Study notes: an antibody Fv against a putative quinol monooxygenase

One lysine stands out at this site: a lone positive charge on a strand, with glutamates on the helices nearby. The target is a putative quinol monooxygenase from the Klebsiella/Raoultella group, and the binder is an antibody Fv with two chains, VH and VL.

Target: MGMHVDLLVTLQPREDRVSELHESLLQLREASLAEPGCIDYRLGRAQSPCQKFYLSERWANEQALEKHEGMLHFIEGVQRIEACCLSVEIQKLVWSE
Starting binder: VH: EVKLLESGPGLVQPSQTLSLTCTVSGFSHTVFKDSWVRQPPGKGLEWIAAISDSDNTAYNSALKSRLSINRDTSKSQVFLKMNSLQTEDTAIYFCTRRETYFGFSYWGPGTMVTVSS VL: DIQMTQSPPSLSASLGDKVTITCQASQDVGYYLAWYQQKPGKAPRQLIRYAFLLQLGTPSRFSGSGSGRDFSFSISNVASEDIASYYCLQYYDKYTFGAGTKLEIK

Predicted complex (target, then binder):
Amino acid sequence: MGMHVDLLVTLQPREDRVSELHESLLQLREASLAEPGCIDYRLGRAQSPCQKFYLSERWANEQALEKHEGMLHFIEGVQRIEACCLSVEIQKLVWSE
Amino acid sequence: EVKLLESGPGLVQPSQTLSLTCTVSGFSHTVFKDSWVRQPPGKGLEWIAAISDSDNTAYNSALKSRLSINRDTSKSQVFLKMNSLQTEDTAIYFCTRRETYFGFSYWGPGTMVTVSS
Amino acid sequence: DIQMTQSPPSLSASLGDKVTITCQASQDVGYYLAWYQQKPGKAPRQLIRYAFLLQLGTPSRFSGSGSGRDFSFSISNVASEDIASYYCLQYYDKYTFGAGTKLEIK
């Protein structure tokens, strides 16, 4: 019975914006973890030579995710991420046991 | 890439039931909602109904008693039924998908439905 | 349902002008507001989501602002290709479009 919403976000930074993206993702993680509906929010960086970043997110339910989408830190975070990235992919997941 | 295409009867008589199908090609990897939106000739956009990727439905309150929205995930289709048609229901009917987060808004080209008096 | 009051119903502008369209919601919708452009005979196109986020491919001369109940949409340096109708959409609770604004170039 999967009430949680699990997301994997894959981010390919622009070559000259890697540090800016990293800082933006750290700020977004900090603010997101403070939300009552955020169960987990992890930031990963691919090992060299890949420059990709990953977010692994778990939200309590769809309502928690909808509330997150209306937060200023999310909206401003998305704006910064879109400016820093060549591509961003979001995948809704069902984790295997 | 996601693409949407509406199909419907074109011409329908008053009091009949409208059946519309939206066929979606492509795949959304994140949370999305599909909606029907109509536009009478020369007038604005009116949202009719929505269905989420978790099958939660919502209806425009003024039309709710006449509406049913469903989907078939195996065929990638969204259906709208509207009972008791009147000439005022004459409009272009659009199917649209909104993805969340970094996602896009996708629209079909619309299908004209004429309810003749 | 939430009501959206969009103003003005029509605008006439010269090329290069800045124009502003407003929408007022009957209740607080946070940042759950989008702006759409519709050219004659075409499906609507989303230009802005979450009140101020530009969709990919939206020229930077378009902008949105506001939150809660009061929202603005602006076009700087209006061009001939901007001739269209513009609609706000609240998507906080169900969906509600504004009545639309028709932009003409004089």
């Amino acid at each position: 019975m999967g009430m949680h919403v699990d997301l994997l976000v894959t981010l390919q930074p622009r070559e000259d914006r890697v540090s800016e993206l990293h800082e933006s993702l750290l700020q977004l993680r900090e603010a997101s973890l403070a939300e009552p509906g955020c169960i987990d929010y992890r930031l990963g960086r691919a090992q060299s030579p890949c420059q990709k970043f990953y977010l692994s997110e778990r939200w309590a339910n769809e309502q928690a995710l909808e509330k997150h989408e209306g937060m200023l830190h999310f909206i401003e975070g998305v704006q910064r991420i879109e400016a820093c990235c060549l591509s961003v992919e979001i995948q809704k997941l069902v984790w295997s046991e | 890439e996601v693409k949407l295409l509406e199909s419907g009867p074109g011409l329908v008589q008053p009091s009949q039931t409208l059946s519309l199908t939206c066929t979606v090609s492509g795949f959304s990897h994140t949370v999305f909602k599909d909606s029907w939106v109509r536009q009478p000739p020369g007038k604005g956009l009116e949202w009719i109904a929505a269905i989420s990727d978790s099958d939660n439905t919502a209806y425009n309150s003024a039309l709710k008693s006449r509406l049913s929205i469903n989907r078939d995930t195996s065929k990638s289709q969204v259906f709208l039924k509207m009972n008791s048609l009147q000439t005022e229901d004459t409009a272009i009917y659009f199917c649209t998908r909104r993805e969340t987060y970094f996602g896009f808004s996708y629209w079909g080209p619309g299908t004209m439905v004429t309810v003749s008096s | 349902d939430i009501q959206m009051t969009q103003s003005p119903p029509s605008l006439s502008a010269s090329l290069g002008d800045k124009v502003t369209i407003t929408c007022q919601a009957s209740q607080d919708v946070g940042y759950y507001l989008a702006w759409y452009q519709q050219k004659p005979g075409k499906a609507p196109r989303q230009l802005i989501r979450y009140a101020f986020l530009l969709q990919l491919g939206t020229p930077s001369r378009f902008s949105g602002s506001g939150s809660g109940r009061d929202f603005s949409f602006s076009i700087s340096n209006v061009a001939s290709e901007d001739i269209a109708s513009y609609y706000c959409l609240q998507y906080y609770d169900k969906y509600t479009f504004g009545a639309g604004t028709k932009l003409e170039i004089k």

Numbering is sequential along each chain shown. Binder residues carry the label VH or VL; the others belong to the target. The lysine is Lys92, and in the starting model VH Asp53 forms a salt bridge with it. Greasy residues such as Leu72, Phe74, Ile75 and Ile90 fill much of the remaining surface. Every structure and every outcome below is a computer prediction judged at the interface; nothing here was measured. Each trial is compared with the reference, the best design so far.

1. Problem: Does VH Val31→Ile / VL Tyr32→Phe impair predicted binding to the target? Solution: No, predicted binding improves, and both swaps join the reference. VH residue 31, in CDR-H1, packs on Leu65 as valine; isoleucine keeps that and also reaches Lys92. VL residue 32, in CDR-L1, loses the tyrosine side chain's hydrogen bonds to the backbone of Glu66 and Gly70, but the phenylalanine ring still packs on Glu69 and Gly70. The larger isoleucine may add useful greasy contact, though the pair was tested only together.

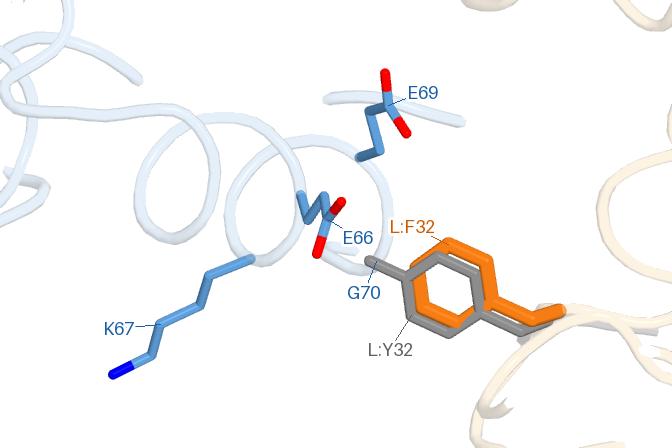
VL Tyr32→Phe beside the target's Glu66, Lys67, Glu69 and Gly70, with the old side chain gray, the new one orange and target residues blue. In every panel, a dashed line is a polar contact in that particular model; only those that persist from model to model count as bonds in the text.

2. Problem: I'm deciding whether to order the VH Phe104→Arg / VL Phe52→Leu variant. Is it predicted to bind better or worse than the reference? Solution: Better, by a large predicted margin, and both swaps are carried forward. VH Phe104, in CDR-H3, has no steady contact with the target; Arg104 comes just within reach of Glu82 and Val88. VL Phe52, in CDR-L2, packs on Leu72 and Ile75, while Leu52 only grazes Leu72. In CDR-H1, VH His29 gains packing on Ile90. A positive charge near Glu82 is a plausible source of the gain, but this trial cannot separate the two swaps.

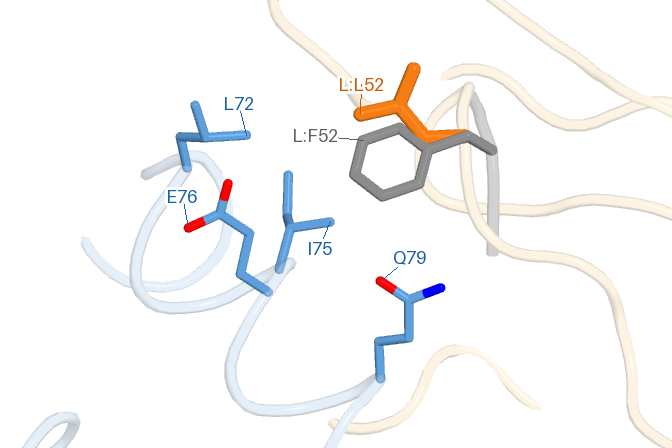
VL Phe52→Leu, with the target's Leu72, Ile75, Glu76 and Gln79.

3. Problem: Weaker or stronger in prediction: the binder with VH Thr30→His / VH Ser54→Asn / VL Tyr31→Arg? Solution: Weaker, so the reference stays. In CDR-H1, VH Thr30 pairs backbone to backbone with Ile90, and its side chain bonds to the backbone of Lys92; His30 has neither bond and packs on Glu89 instead. In CDR-H2, VH Ser54 gives up hydrogen bonds to Glu62 and Lys92, and Asn54 only brushes Lys92. In CDR-L1, VL Arg31 gains a bond to the backbone of Gly70 but loses tyrosine's packing on Leu72. The lost polar contacts probably outweigh the new one.

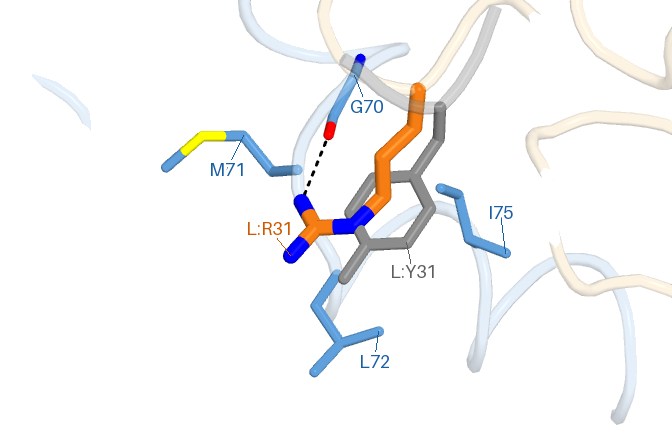
VL Tyr31→Arg, with the target's Gly70, Met71, Leu72 and Ile75.

4. Problem: I only have budget for variants predicted to improve binding. Does VH Ser28→Ala / VL Leu53→Ile qualify? Solution: It doesn't; predicted binding goes down, and neither swap is kept. In CDR-H1, the backbone of VH Ser28 bonds to Gln91; with alanine that bond is gone and only a light touch on Glu89 remains. Neighboring VH His29 also loses its packing on Ile90. In CDR-L2, VL Ile53 packs on Ile75, Val78 and Gln79 just as leucine does. The contacts hint that the disturbed VH loop is to blame, without proving it.

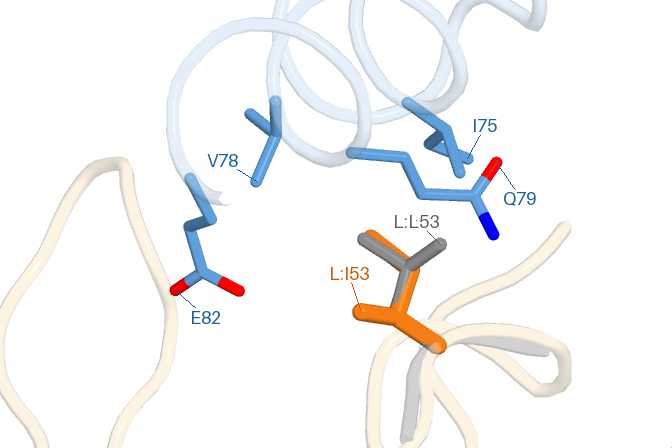
VL Leu53→Ile, with the target's Ile75, Val78, Gln79 and Glu82.

5. Problem: Is VH Phe102→Leu / VL Leu52→Phe predicted to be harmful or helpful to the complex? Solution: Helpful; predicted binding improves and both swaps enter the reference, which returns VL residue 52 to its starting identity. In CDR-H3, VH Phe102 packs on Val9, Val78, Ile81 and Val88; the smaller Leu102 packs on Val88 and Ile90. In CDR-L2, VL Phe52 packs on Leu72 and Ile75, where leucine barely reached Leu72. The broader ring probably suits that greasy patch, but the share owed to each swap is unknown.

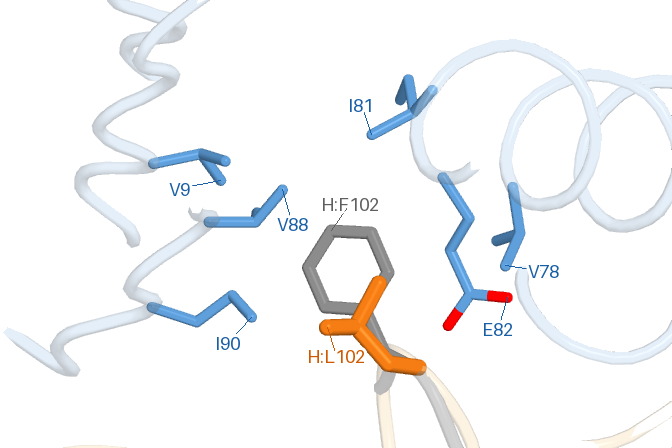
VH Phe102→Leu, with the target's Val9, Val78, Ile81, Glu82, Val88 and Ile90.

6. Problem: Does VH Tyr101→Asp / VL Tyr50→Arg impair predicted binding? Solution: Yes, predicted binding is badly impaired, and the reference is unchanged. In CDR-H3, VH Tyr101 packs on Leu7, Val9, Glu57, Phe74 and Ile90 and bonds to Glu57. Asp101 keeps only Ile90 and puts its negative charge near Glu69. In CDR-L2, VL Arg50 gains a salt bridge with Glu69 but gives up Phe74. That new bridge does not rescue the design, probably because a small acid cannot replace the tyrosine's greasy contacts.

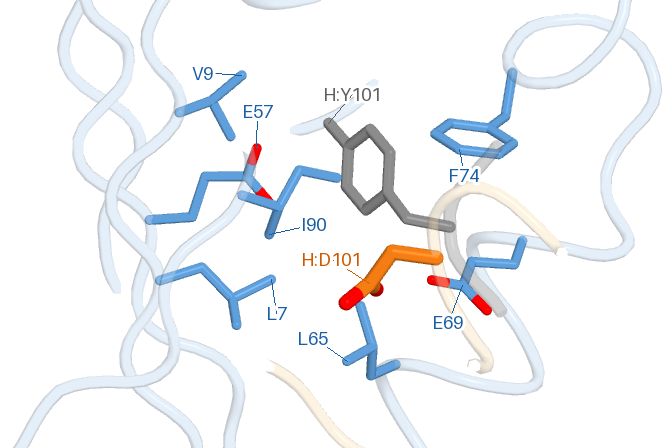
VH Tyr101→Asp, with the target's Leu7, Val9, Glu57, Leu65, Glu69, Phe74 and Ile90.

7. Problem: I'm deciding whether to order the VH Tyr101→Leu / VL Tyr50→Asn variant. Is it predicted to bind better or worse than the reference? Solution: Worse; predicted binding drops and the reference stands. VH Leu101 still packs on Phe74 and Ile90 and adds Leu65, but it loses Leu7, Val9 and the contacts with Glu57. VL Asn50 keeps Ile75 and loses Phe74. VH Asp53 also loses its salt bridge with Lys92. Leucine is greasy but lacks tyrosine's ring and hydroxyl, a likely part of the shortfall.

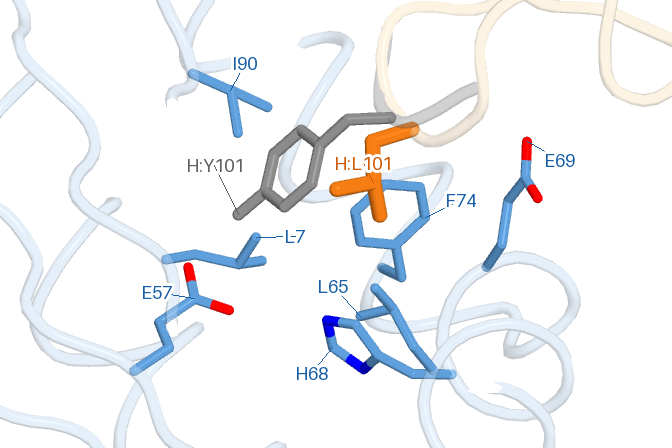
VH Tyr101→Leu, with the target's Leu7, Glu57, Leu65, His68, Glu69, Phe74 and Ile90.

8. Problem: Weaker or stronger in prediction: the binder with VH Ser52→Asp / VL Tyr91→Phe? Solution: Weaker, and neither swap is adopted. VH Ser52, in CDR-H2, has no steady contact with the target; Asp52 brings a negative charge close to Glu62. VL residue 91, in CDR-L3, has no steady contact as either tyrosine or phenylalanine. Repulsion between the two acids is the likeliest reading.

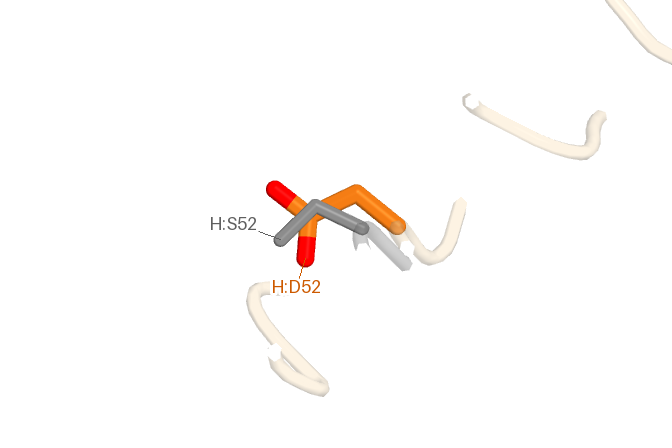
VH Ser52→Asp, with no target residue close enough to be drawn.

9. Problem: I only have budget for variants predicted to improve binding. Does VH His29→Asn / VL Tyr50→Met qualify? Solution: It doesn't; predicted binding goes down and the reference is kept. In CDR-H1, VH residue 29 packs on Gln91 before and after the swap. In CDR-L2, VL Tyr50 packs on Phe74 and Ile75, while Met50 holds only Ile75. Losing an aromatic ring beside Phe74 may contribute.

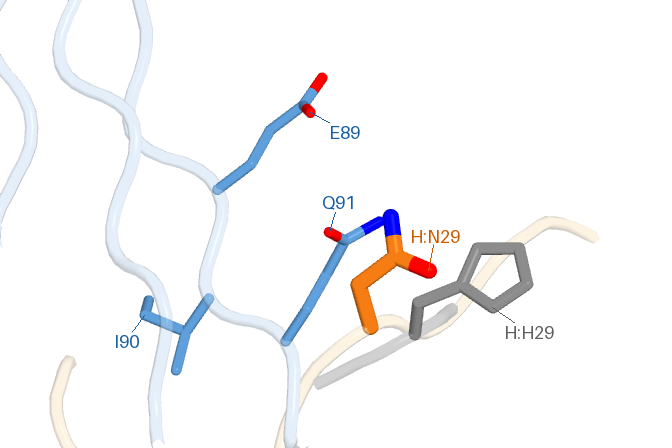
VH His29→Asn, with the target's Glu89, Ile90 and Gln91.

10. Problem: Is VL Tyr50→Trp / VL Leu56→Val predicted to be harmful or helpful to the complex? Solution: Neither; it is roughly neutral in prediction, so the reference is retained. Both swaps sit in CDR-L2. Trp50 keeps the packing on Phe74 and Ile75, adds Val78, and its side chain bonds to the backbone of Glu69. VL residue 56 only skims Glu82 in either form. The contacts do not explain why the additions bring no predicted gain, but another large aromatic is evidently tolerated here.

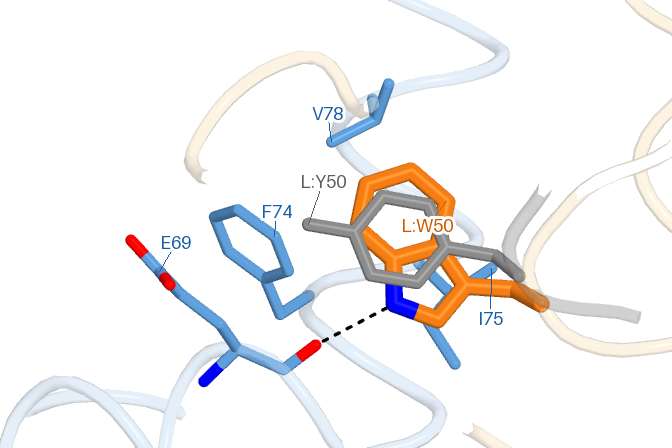
VL Tyr50→Trp, with the target's Glu69, Phe74, Ile75 and Val78.

11. Problem: Does VL Phe32→Tyr / VL Leu53→Met impair predicted binding? Solution: Yes, predicted binding is impaired, and both swaps are dropped. In CDR-L1, Tyr32 regains side-chain hydrogen bonds to the backbone of Glu66 and Gly70 but no longer packs on Glu69. In CDR-L2, Met53 keeps leucine's packing on Val78 and Gln79 and adds Ile75. On contacts alone this looks like a fair trade or better, so the listed contacts do not explain the loss.

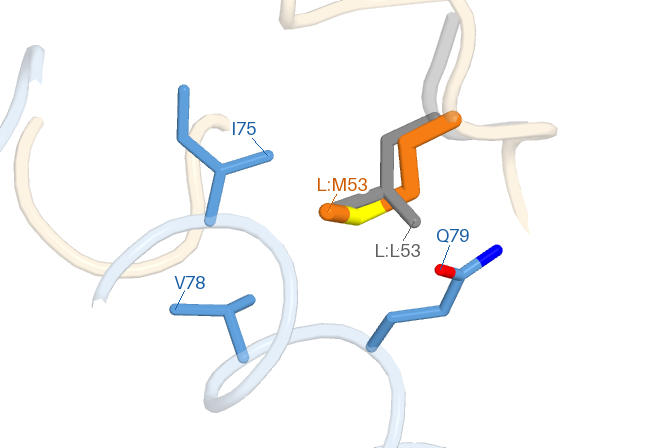
VL Leu53→Met, with the target's Ile75, Val78 and Gln79.

12. Problem: I'm deciding whether to order the VH His29→Ser / VH Thr30→Ser / VH Glu99→Asp variant. Is it predicted to bind better or worse than the reference? Solution: Better; predicted binding improves and all three swaps join the reference. In CDR-H1, His29 packs on Gln91, whereas the Ser29 side chain bonds to the backbone of Ile90. Ser30 keeps the backbone pairing with Ile90 and adds bonds to Gln91 and the backbone of Lys92. Unchanged VH Ser28 gains a backbone bond to Gln91. In CDR-H3, residue 99 just touches Ile90 either way. Small polar side chains probably suit this strand, though the three swaps were not separated.

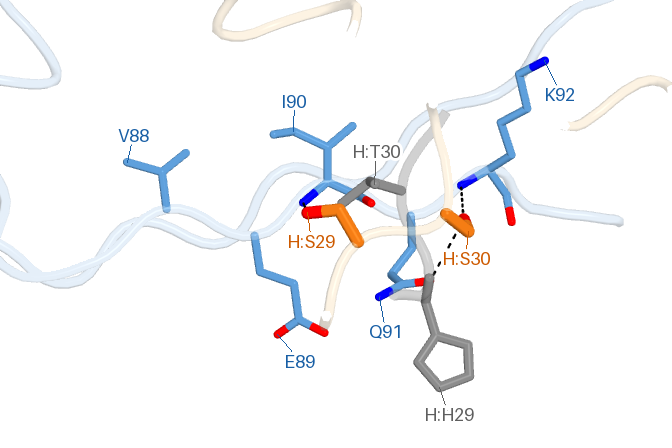
VH His29→Ser and Thr30→Ser, with the target's Val88, Glu89, Ile90, Gln91 and Lys92.

13. Problem: Weaker or stronger in prediction: the binder with VH Asp53→Trp / VL Leu53→Gly? Solution: Much weaker, and the reference holds. In CDR-H2, VH Asp53 forms a salt bridge with Lys92 despite lying near Glu62. Trp53 packs on Val5, Glu62 and Lys92 but has no charge to offer the lysine. In CDR-L2, VL Gly53 loses leucine's packing on Val78 and Gln79, leaving a backbone bond to Gln79. Losing the charge pair and losing the greasy side chain could each hurt; their shares cannot be told apart.

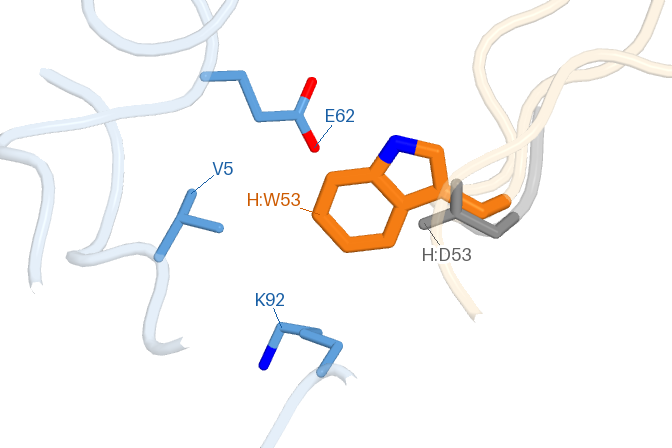
VH Asp53→Trp, with the target's Val5, Glu62 and Lys92.

14. Problem: I only have budget for variants predicted to improve binding. Does VH Ser29→Glu / VL Phe52→Leu qualify? Solution: It doesn't; predicted binding goes down and neither swap is kept. In CDR-H1, Glu29 still packs on Ile90 but loses serine's bond to that residue's backbone, and VH Ser28 and Ser30 both lose their bonds to Gln91. In CDR-L2, Leu52 merely skims Leu72 and gives up Ile75. A longer, charged side chain probably fits the strand less well than serine, while the smaller VL residue may add to the loss.

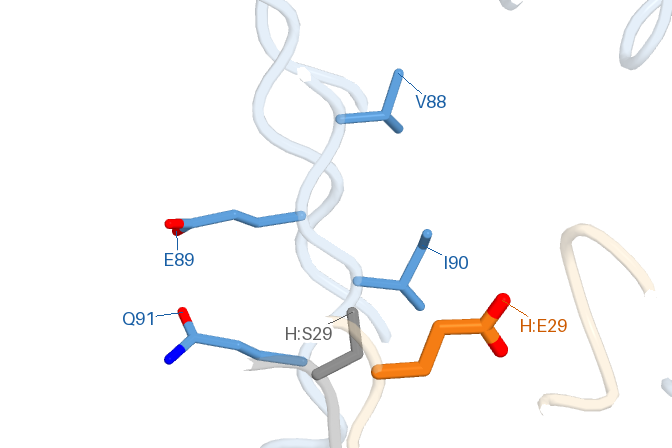
VH Ser29→Glu, with the target's Val88, Glu89, Ile90 and Gln91.

15. Problem: Is VH Thr100→Ile / VL Phe32→Pro predicted to be harmful or helpful to the complex? Solution: Harmful, and strongly so in prediction; the reference is unchanged. VH residue 100, in CDR-H3, makes only slight contact with Glu69 in both forms. In CDR-L1, VL Phe32 packs on Glu69 and Gly70, while Pro32 has no steady contact with the target. The missing aromatic ring is the clearest candidate for the loss.

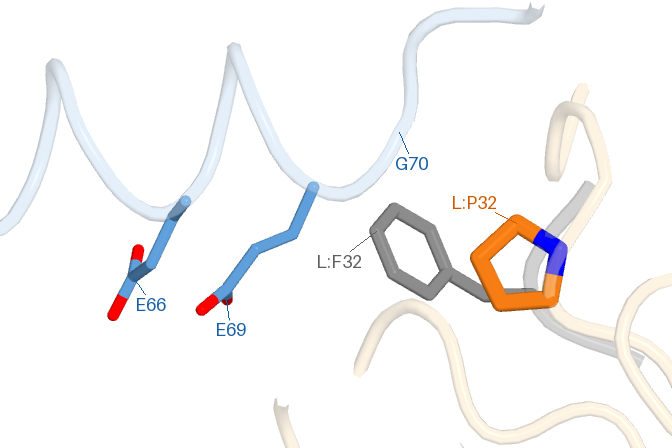
VL Phe32→Pro, with the target's Glu66, Glu69 and Gly70.

16. Problem: Does VH Tyr101→Glu / VL Tyr50→Phe impair predicted binding? Solution: Yes, severely in prediction, and the reference remains. VH Tyr101 packs on Leu7, Val9, Glu57, Phe74 and Ile90 and bonds to Glu57; VL Tyr50 packs on Ile75. In the variant, the model cannot place either new residue reliably, so there are no new contacts to interpret. An added negative charge near Glu57 and Glu69 is a reasonable suspect, but the phenylalanine is not cleared.

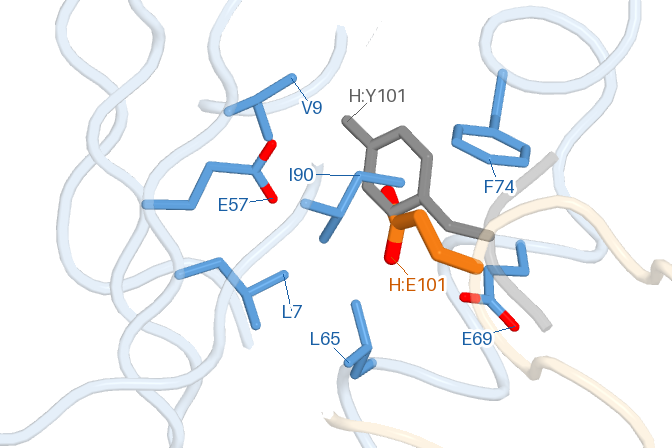
VH Tyr101→Glu, with the target's Leu7, Val9, Glu57, Leu65, Glu69, Phe74 and Ile90.

17. Problem: I'm deciding whether to order the VH Ser28→Ala / VH Ser29→Val / VL Phe52→Met variant. Is it predicted to bind better or worse than the reference? Solution: Worse; predicted binding drops and no swap is carried forward. In CDR-H1, Ala28 keeps its backbone bond to Gln91 but loses packing on Glu89. Val29 packs on Ile90 without serine's bond to its backbone. In CDR-L2, Met52 keeps Ile75 and loses Leu72. Trading polar serines for greasy residues probably costs hydrogen bonding, though the VL swap may share the blame.

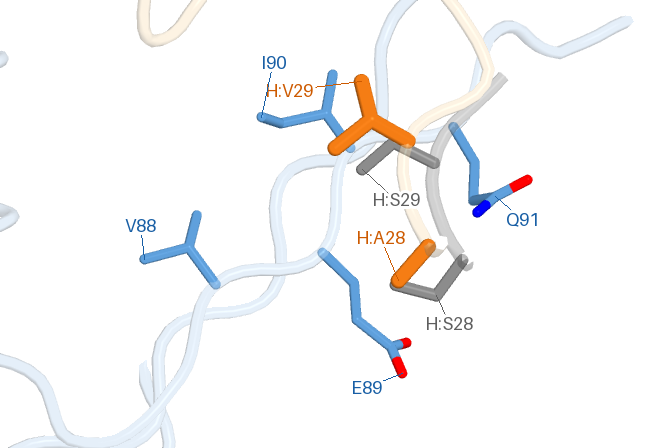
VH Ser28→Ala and Ser29→Val, with the target's Val88, Glu89, Ile90 and Gln91.

18. Problem: Weaker or stronger in prediction: the binder with VH Ser30→Thr / VL Tyr50→Asp? Solution: Weaker, and the reference stays as it is. In CDR-H1, Thr30 keeps the backbone pairing with Ile90 and the bond to the backbone of Lys92, but loses the hydrogen bond to Gln91. In CDR-L2, Asp50 still packs on Ile75. The lost bond is one likely cost; the small acid in place of an aromatic may be another.

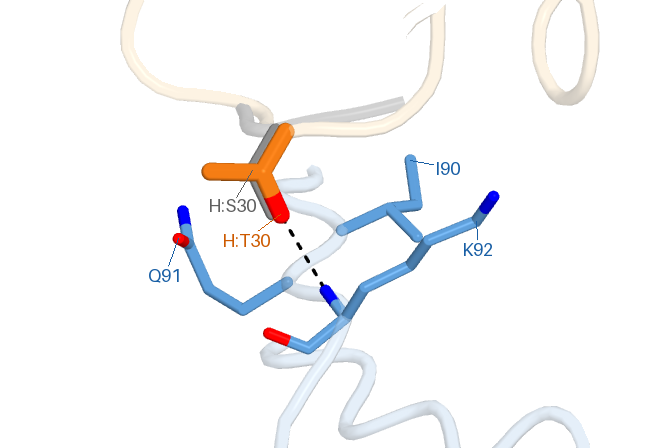
VH Ser30→Thr, with the target's Ile90, Gln91 and Lys92.

The best design overall is the reference set in trial 12, predicted to bind far better than the start. It differs by VH His29→Ser, Thr30→Ser, Val31→Ile, Glu99→Asp, Phe102→Leu and Phe104→Arg, and by VL Tyr32→Phe. In its model, VH Arg104 forms a salt bridge with Glu82.

Final binder: VH: EVKLLESGPGLVQPSQTLSLTCTVSGFSSSIFKDSWVRQPPGKGLEWIAAISDSDNTAYNSALKSRLSINRDTSKSQVFLKMNSLQTEDTAIYFCTRRDTYLGRSYWGPGTMVTVSS VL: DIQMTQSPPSLSASLGDKVTITCQASQDVGYFLAWYQQKPGKAPRQLIRYAFLLQLGTPSRFSGSGSGRDFSFSISNVASEDIASYYCLQYYDKYTFGAGTKLEIK

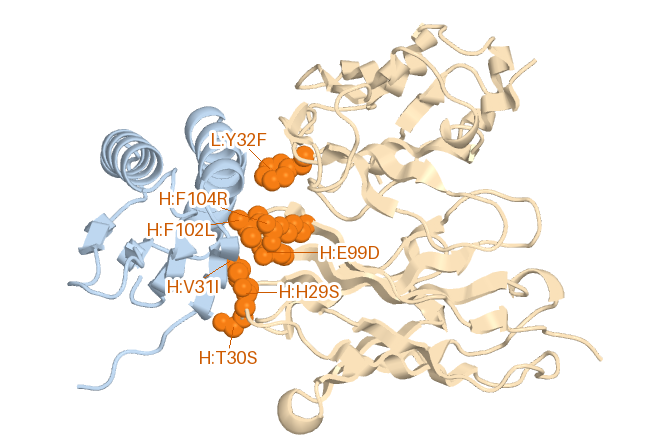
The whole final complex, with the target pale blue, the binder pale orange and the side chains that differ from the start shown as orange spheres.

What does this target want from a binder? Along the strand from Glu89 to Lys92, the predictions favor small polar residues at VH 28 to 30, with serine the best found at each; the bulkier, greasy or charged replacements tried there all came in losing combinations. For Lys92, they favor keeping VH Asp53, and VH Ser54 as a hydrogen-bonding neighbor.

At the greasy center, they favor tyrosine at VH 101. Aspartate, leucine and glutamate all did worse, though VL residue 50 changed each time. At VL 50 itself, tyrosine or tryptophan looks suitable. Phenylalanine is favored at VL 32, and leucine at VL 53. Phenylalanine also looks best at VL 52, with some doubt, because leucine there was once part of a winning pair. Arginine at VH 104 suits the acidic neighborhood of Glu82, on the evidence of a single paired trial.

What should be avoided? Mainly new acids facing the target's glutamates, as at VH 52 and VH 101. VH Asp53 is the exception, since it has Lys92 to pair with. Shrinking the aromatic residues of VL also looks unwise. Most swaps were tested in company, so these are leanings of the predictions, and real binding remains unknown.